The target is a bacterial DNA-binding transcriptional regulator with an XRE-family helix-turn-helix domain. The site spans helices and adjoining loops, with acidic, basic and hydrophobic patches.

Target sequence: MGNTFFKEKIRRLREDKKLTMEQLAAEVNVTKSRVNMWENNGTVPRPDVLLKLARFFQVTTDDLLGNIPTTEENMRLNSIQRNLKKLTDSDLERAEAAMKLIFSDIWEEDMEKEEHGKL

The starting binder is an antibody Fv: VH: EVQLVESGGGLVQPGGSLRLSCAASGFDIDYNFIHWVRQAPGKGLEWVAYIDAGEGDKDYADSVKGRFTISADTSKNTAYLQMNSLRAEDTAVYYCARIRPSVITPDPSSYAYWGQGTLVTVSS VL: DIQMTQSPSSLSASVGDRVTITCRASQDISKYLAWYQQKPGKAPKLLIYSASSLQSGVPSRFSGSGSGTDFTLTISSLQPEDFATYYCQQQLSTKLTFGQGTKVEIK

A model of the two together, with the target as the first chain:
Amino acid sequence: MGNTFFKEKIRRLREDKKLTMEQLAAEVNVTKSRVNMWENNGTVPRPDVLLKLARFFQVTTDDLLGNIPTTEENMRLNSIQRNLKKLTDSDLERAEAAMKLIFSDIWEEDMEKEEHGKL
Amino acid sequence: EVQLVESGGGLVQPGGSLRLSCAASGFDIDYNFIHWVRQAPGKGLEWVAYIDAGEGDKDYADSVKGRFTISADTSKNTAYLQMNSLRAEDTAVYYCARIRPSVITPDPSSYAYWGQGTLVTVSS
Amino acid sequence: DIQMTQSPSSLSASVGDRVTITCRASQDISKYLAWYQQKPGKAPKLLIYSASSLQSGVPSRFSGSGSGTDFTLTISSLQPEDFATYYCQQQLSTKLTFGQGTKVEIK
Repeated sequence: MGNTFFKEKIRRLREDKKLTMEQLAAEVNVTKSRVNMWENNGTVPRPDVLLKLARFFQVTTDDLLGNIPTTEENMRLNSIQRNLKKLTDSDLERAEAAMKLIFSDIWEEDMEKEEHGKL
Repeated sequence: EVQLVESGGGLVQPGGSLRLSCAASGFDIDYNFIHWVRQAPGKGLEWVAYIDAGEGDKDYADSVKGRFTISADTSKNTAYLQMNSLRAEDTAVYYCARIRPSVITPDPSSYAYWGQGTLVTVSS
Repeated sequence: DIQMTQSPSSLSASVGDRVTITCRASQDISKYLAWYQQKPGKAPKLLIYSASSLQSGVPSRFSGSGSGTDFTLTISSLQPEDFATYYCQQQLSTKLTFGQGTKVEIK
């Protein structure tokens, strides 16, 4: 529907400055209805307003839109996911069992497996 | 230089129509609200309508709602006020204005620019 | 809609007097308030924006104060050119309502 990251981000930024929706609208020269569409529907404004918001809140437009720069952590997770997708179902089961063993202190079990008594 | 110039005022009979123009220069109306404000002879200022020329949002004072229509032509950098079903109480000088409120970082870019007005007289 | 009530509706004062005009909003408008001066046959002239910020070119004898619902325009030492009508305007809502005006006349 709309941009879920943007709607949550703009609401948070507004609340951190202790502004009402109407006060934010006045500051960036839009109607209150437009701010309501941003925060409730995730509607992304046209570029001139998006730039005003970025400058007003002292963030980048990427920060507002949820464009997260690639980091070494994200690259590692993406690489792991890509390689796991190459596995057959039986190899995925072996990989899961190995990961549960290695990371037993943080691994969360499937509620469905417990409910059916599978061991 | 920012300028707003109203035109289209004149004498009209009750029930008649007029279209006012607000020609803007020195800025793009596409990125601004344009307001109409009127002043009856010897009376105070009364806000009439706004348009967000770029997004199309608009609203009116209750006294003119249903009779007046605000519009904009961004290619001509001009806003309009179509006034229908005119009444004697609509007699006034009509101003257009650009107003940009800003409280958190107040500075000169928070301008209010006004035209010099155009007179509308509604009489039989 | 936000209603603005201005007081007094008129006053008489002498050159050199301190003049105070008040404006009350029907709801909290924070500091989104402007003050205008208008002389006969002229468009309104902006004096104060954001409740207390002086517009460029406006003499320092003009000052504004207030926040929320109660606002004041003060002229510290009235000059002959200050005889005019003064209006407050809320700027929080896009429906930019005015006070009814205060006429300042020579005594």

Every structure and outcome here comes from computational prediction, not experiment. Binder residues carry H: (heavy chain) or L: (light chain), and target residues have no prefix. Numbering is sequential along each chain.

## Mutant 1

Q: With F to Y at position H:33, S to Y at H:102 and L to I at L:92, is the antibody predicted to bind less well?

A: Yes, far less well. Originally, H:F33 rests against N29, V30 and T31, H:S102 hydrogen-bonds to E27, and H:L92's counterpart contacts come from the light chain, where L:L92 touches E22 and Q23. The mutant cannot be placed reliably, so crowding by the tyrosines is only a guess. The starting antibody remains the working design.

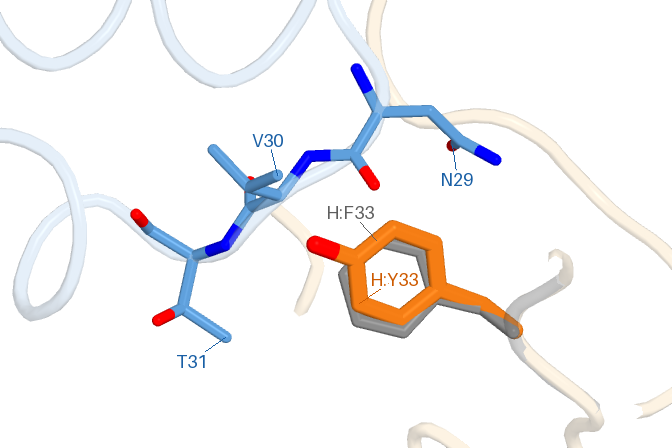
F to Y at H:33, overlaid on the earlier pose near N29, V30 and T31, with the old side chain gray, the new orange and target residues blue. The close-ups each come from a single predicted structure, whose polar contacts are dashed; the text counts only contacts that most of the models share.

## Mutant 2

Q: Do S to D at position H:102, Y to N at L:32 and L to F at L:92 bring a predicted gain in binding?

A: No, a large loss, and they are dropped. L:Y32 had lain against Q23, A26 and E27, hydrogen-bonding to E27 and the Q23 backbone. No dependable pose emerges, but asparagine probably covers less of this helix, and aspartate at H:102 may repel E27.

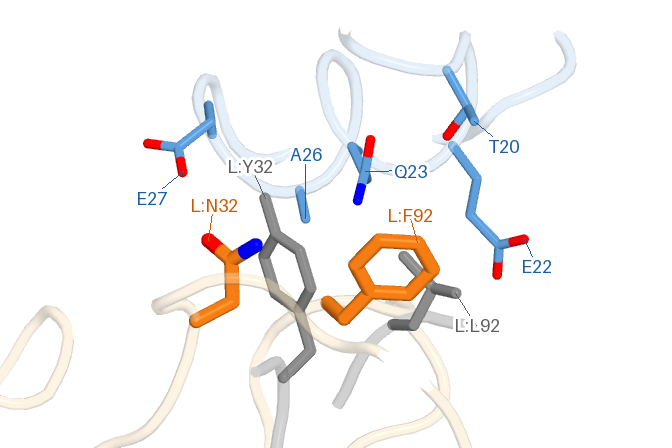
L to F at L:92 and Y to N at L:32, beside E22, Q23, A26 and E27.

## Mutant 3

Q: Are P to R at position H:101 and S to G at H:102 bad news for binding?

A: No, predicted binding rises. In CDR-H3, proline only grazed the target, whereas arginine packs against A26 and N29 and hydrogen-bonds to N29 and the backbones of A25 and V30. Glycine trades serine's bond to E27 for a backbone-to-backbone bond with A26. Arginine plausibly suits the exposed carbonyls at a helix end, while glycine may let the loop settle closer. Both enter the working design.

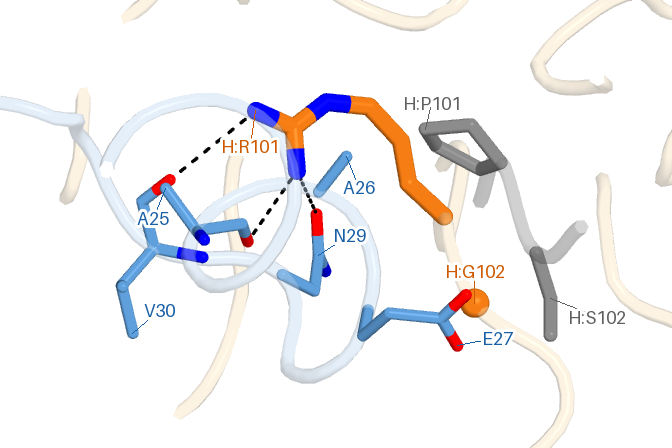
P to R at H:101 and S to G at H:102, beside A25, A26, E27, N29 and V30.

## Mutant 4

Q: Do F to T at position H:33 and T to W at L:94 hurt or help predicted binding?

A: They hurt greatly and are discarded. H:T33 loses the ring's contacts with N29, V30 and T31, while L:W94 keeps its predecessor's T31 contact and reaches N29. The hydrogen bonds from H:R101 to N29 and H:G102 to A26 disappear, suggesting that the bulky tryptophan may disturb CDR-H3.

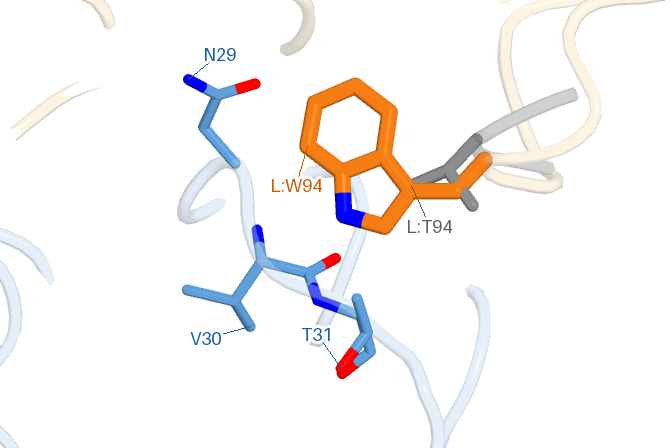
T to W at L:94, beside N29, V30 and T31.

## Mutant 5

Q: Imagine F to P at position H:33, R to E at H:100 and T to H at L:94. How would affinity compare?

A: It is predicted to be higher, and this becomes the working design. H:P33 gives up the ring's packing and only brushes N29, while L:H94 maintains contact with T31. H:100 still skims N29 and now also K52, whose charge should suit glutamate better than arginine. Elsewhere, H:D52 gains a salt bridge to R46, and H:I99 a backbone hydrogen bond to N29. The benefit may be indirect, and no single mutation can claim it.

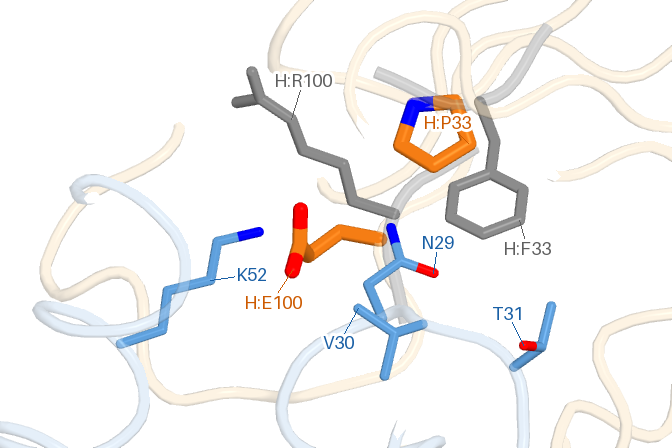
F to P at H:33 and R to E at H:100, beside N29, V30, T31 and K52.

## Mutant 6

Q: Do K to T at position H:58 and V to I at H:103 leave predicted binding intact?

A: Yes, essentially untouched. H:58 makes no lasting contact in either form, and H:103 only grazes E27. H:I104 gains contact with R55, while H:D57 loses its packing against T31 and L:K31 its salt bridge to E27. These shifts may offset each other, and the working design stays.

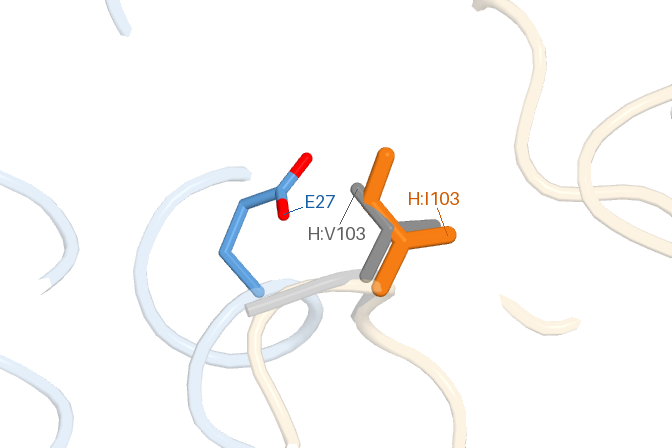
V to I at H:103, beside E27.

## Mutant 7

Q: With R to Q at position H:101 and Y to L at L:32, is the antibody expected to bind less well?

A: Yes, far less well, so neither is kept. Without a trustworthy pose, we can only infer why: glutamine may fall short of arginine's bonds to N29 and V30, and leucine lacks the hydroxyl that tyrosine offers E27.

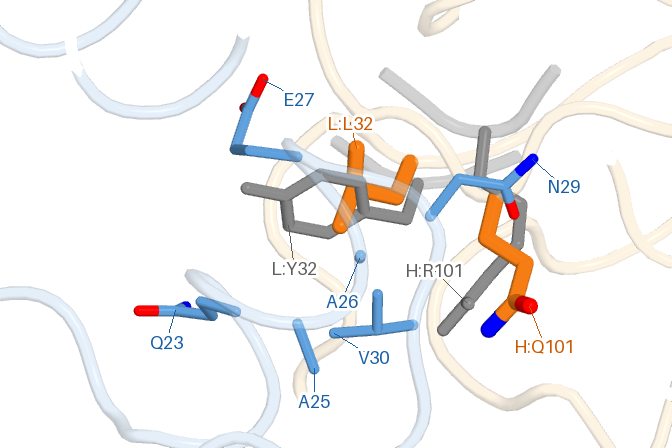
R to Q at H:101 and Y to L at L:32, overlaid on the earlier pose near Q23, A26, E27, N29 and V30.

## Mutant 8

Q: Do I to V at position H:99 and I to V at H:104 count as a gain in binding?

A: No, the prediction is neutral, and the working design stands. H:99 bonds to N29 through its backbone, which valine preserves. H:V104 still nestles against K52 and F56, so a slightly smaller hydrophobic side chain seems sufficient.

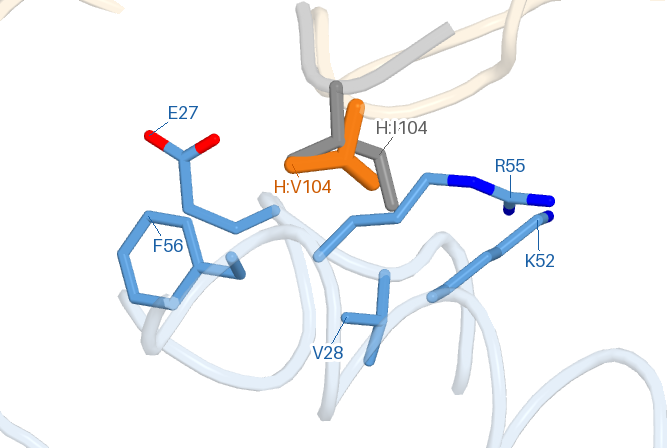
I to V at H:104, beside K52, R55 and F56.

## Mutant 9

Q: Are G to V at position H:54, V to I at H:103 and Y to H at L:32 bad news for binding?

A: No, predicted binding is about the same. H:V54 packs against R46, which glycine hardly reached, although H:E55 loses its own packing there. H:103 remains marginal. L:H32 covers less of the helix but retains the A26 contact and E27 hydrogen bond, perhaps the important part of tyrosine's role. None is carried forward.

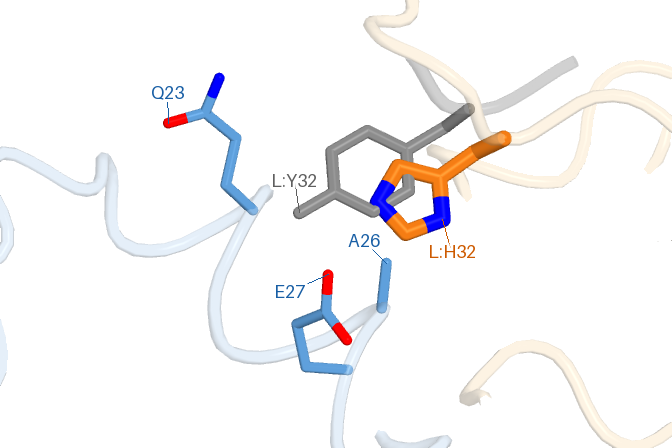
Y to H at L:32, beside Q23, A26 and E27.

## Mutant 10

Q: Do Y to G at position H:50 and S to R at L:30 hurt or help predicted binding?

A: They hurt and are set aside. L:R30 turns a glancing contact with Q23 into packing and a hydrogen bond, but glycine removes the H:Y50 ring from T31. Losing that ring may outweigh the new contacts.

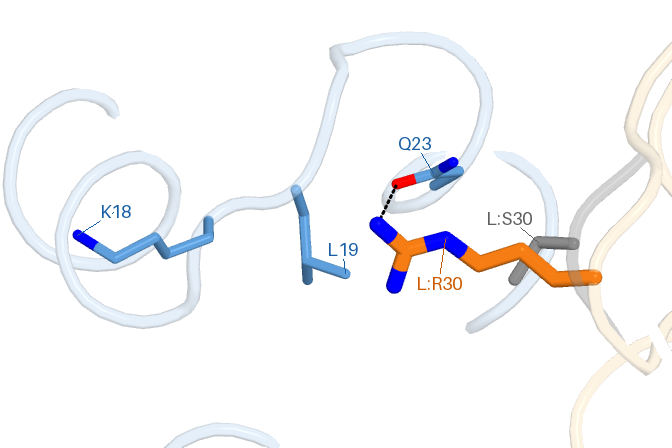
S to R at L:30, beside K18, L19 and Q23.

## Mutant 11

Q: Imagine I to V at position H:99 and R to P at H:101. How would affinity compare?

A: It is predicted to be far lower, with no reliable pose, so the working design stays. H:V99 was tolerated in mutant 8, which points suspicion at the return to proline, a residue unable to donate arginine's hydrogen bonds to N29 and V30.

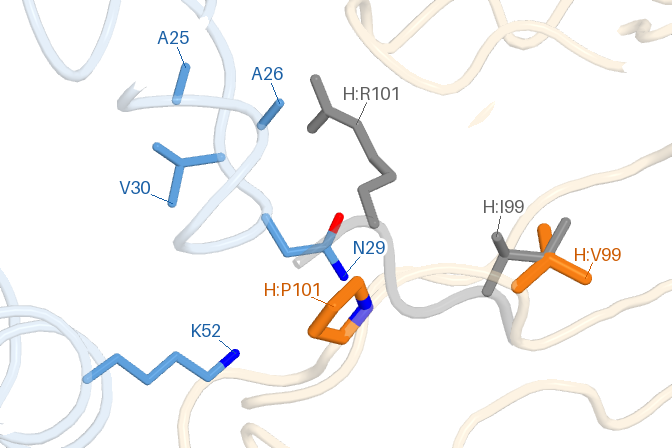
R to P at H:101 and I to V at H:99, overlaid on the earlier pose near A26, N29, V30 and K52.

## Mutant 12

Q: Do E to H at position H:100 and R to F at H:101 leave predicted binding intact?

A: No, they impair it severely and are dropped. Neither new residue holds on to the target, and the backbone bonds from H:I99 to N29 and H:D30 to R46 vanish. Phenylalanine's bulk probably cannot replace arginine's polar contacts, though losing glutamate near K52 may contribute.

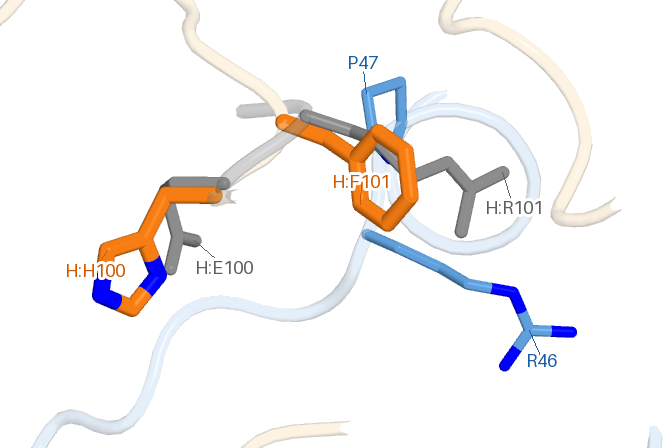
R to F at H:101 and E to H at H:100, with the old binder overlaid on the new pose near R46 and P47.

## Mutant 13

Q: With Y to R at position H:31, R to L at H:101 and V to T at H:103, is predicted binding weaker?

A: Yes, far weaker, and none is retained. H:Y31 had rested against D48, while H:V103 hardly met E27. The mutant has no convincing placement, so the cause is uncertain, but leucine's side chain cannot hydrogen-bond to N29 or V30.

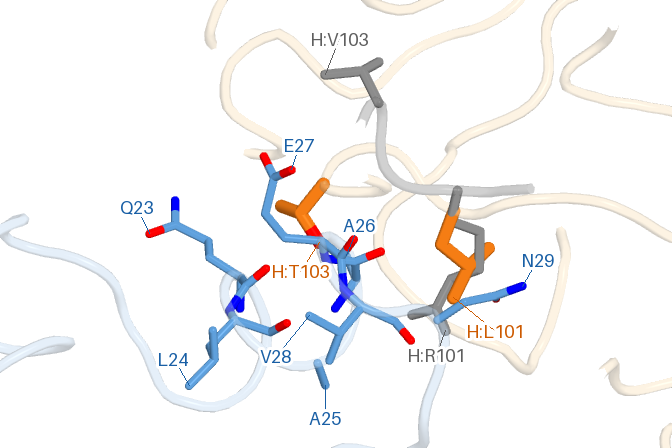
R to L at H:101 and V to T at H:103, overlaid on the earlier pose near Q23 through N29.

## Mutant 14

Q: Do E to K at position H:55, V to L at H:103 and L to M at L:92 bring a predicted gain in binding?

A: No, a large loss, leaving the working design unchanged. H:E55 formed salt bridges with R34 and R46, which would likely repel lysine. With no credible pose, effects from H:103 near E27 or L:92 against E22 and Q23 cannot be excluded.

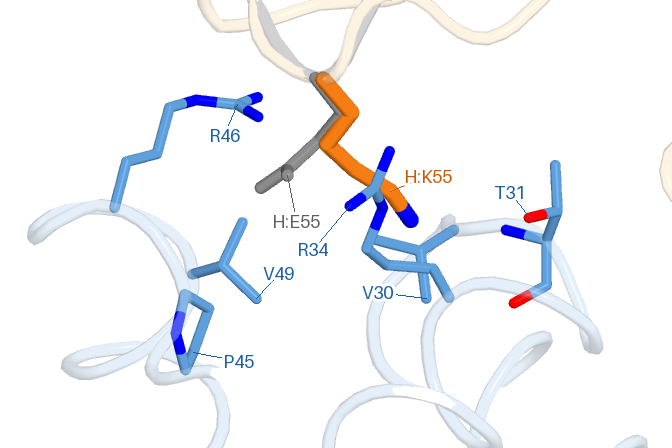
E to K at H:55, overlaid on the earlier pose near R34 and R46.

## What the predictions favor

The best design combines mutants 3 and 5 and is predicted to bind far better than the start: VH: EVQLVESGGGLVQPGGSLRLSCAASGFDIDYNPIHWVRQAPGKGLEWVAYIDAGEGDKDYADSVKGRFTISADTSKNTAYLQMNSLRAEDTAVYYCARIERGVITPDPSSYAYWGQGTLVTVSS VL: DIQMTQSPSSLSASVGDRVTITCRASQDISKYLAWYQQKPGKAPKLLIYSASSLQSGVPSRFSGSGSGTDFTLTISSLQPEDFATYYCQQQLSHKLTFGQGTKVEIK

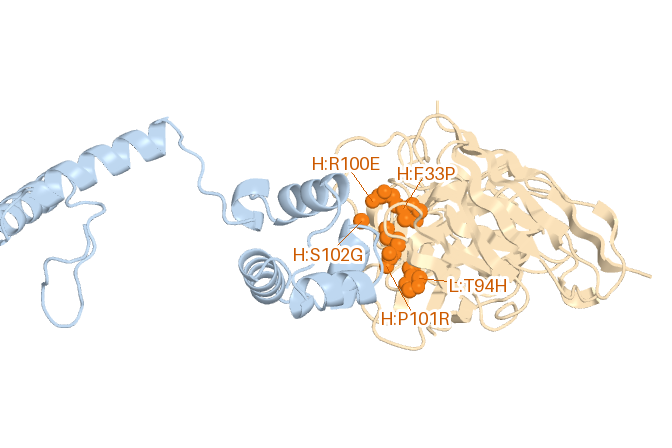
The final complex, with the target pale blue, the binder pale orange and side chains that differ from the start as orange spheres.

The predictions favor a CDR-H3 that grips A26, N29 and V30 through arginine at H:101, glycine at H:102 and the backbone of H:99. Acidic side chains at H:52, H:55 and H:57 meet R34 and R46. Isoleucine or valine at H:104 covers K52 and F56, tyrosine at H:50 rests on T31, and a hydrogen-bonding ring at L:32 serves E27. H:P33, H:E100 and L:H94 are favored as a set.

The predictions argue against replacing H:R101, reversing the charge at H:55, removing the H:50 ring, or placing tryptophan at L:94 or tyrosine or aspartate at H:102. Each warning is an inference, since those mutations always came with others.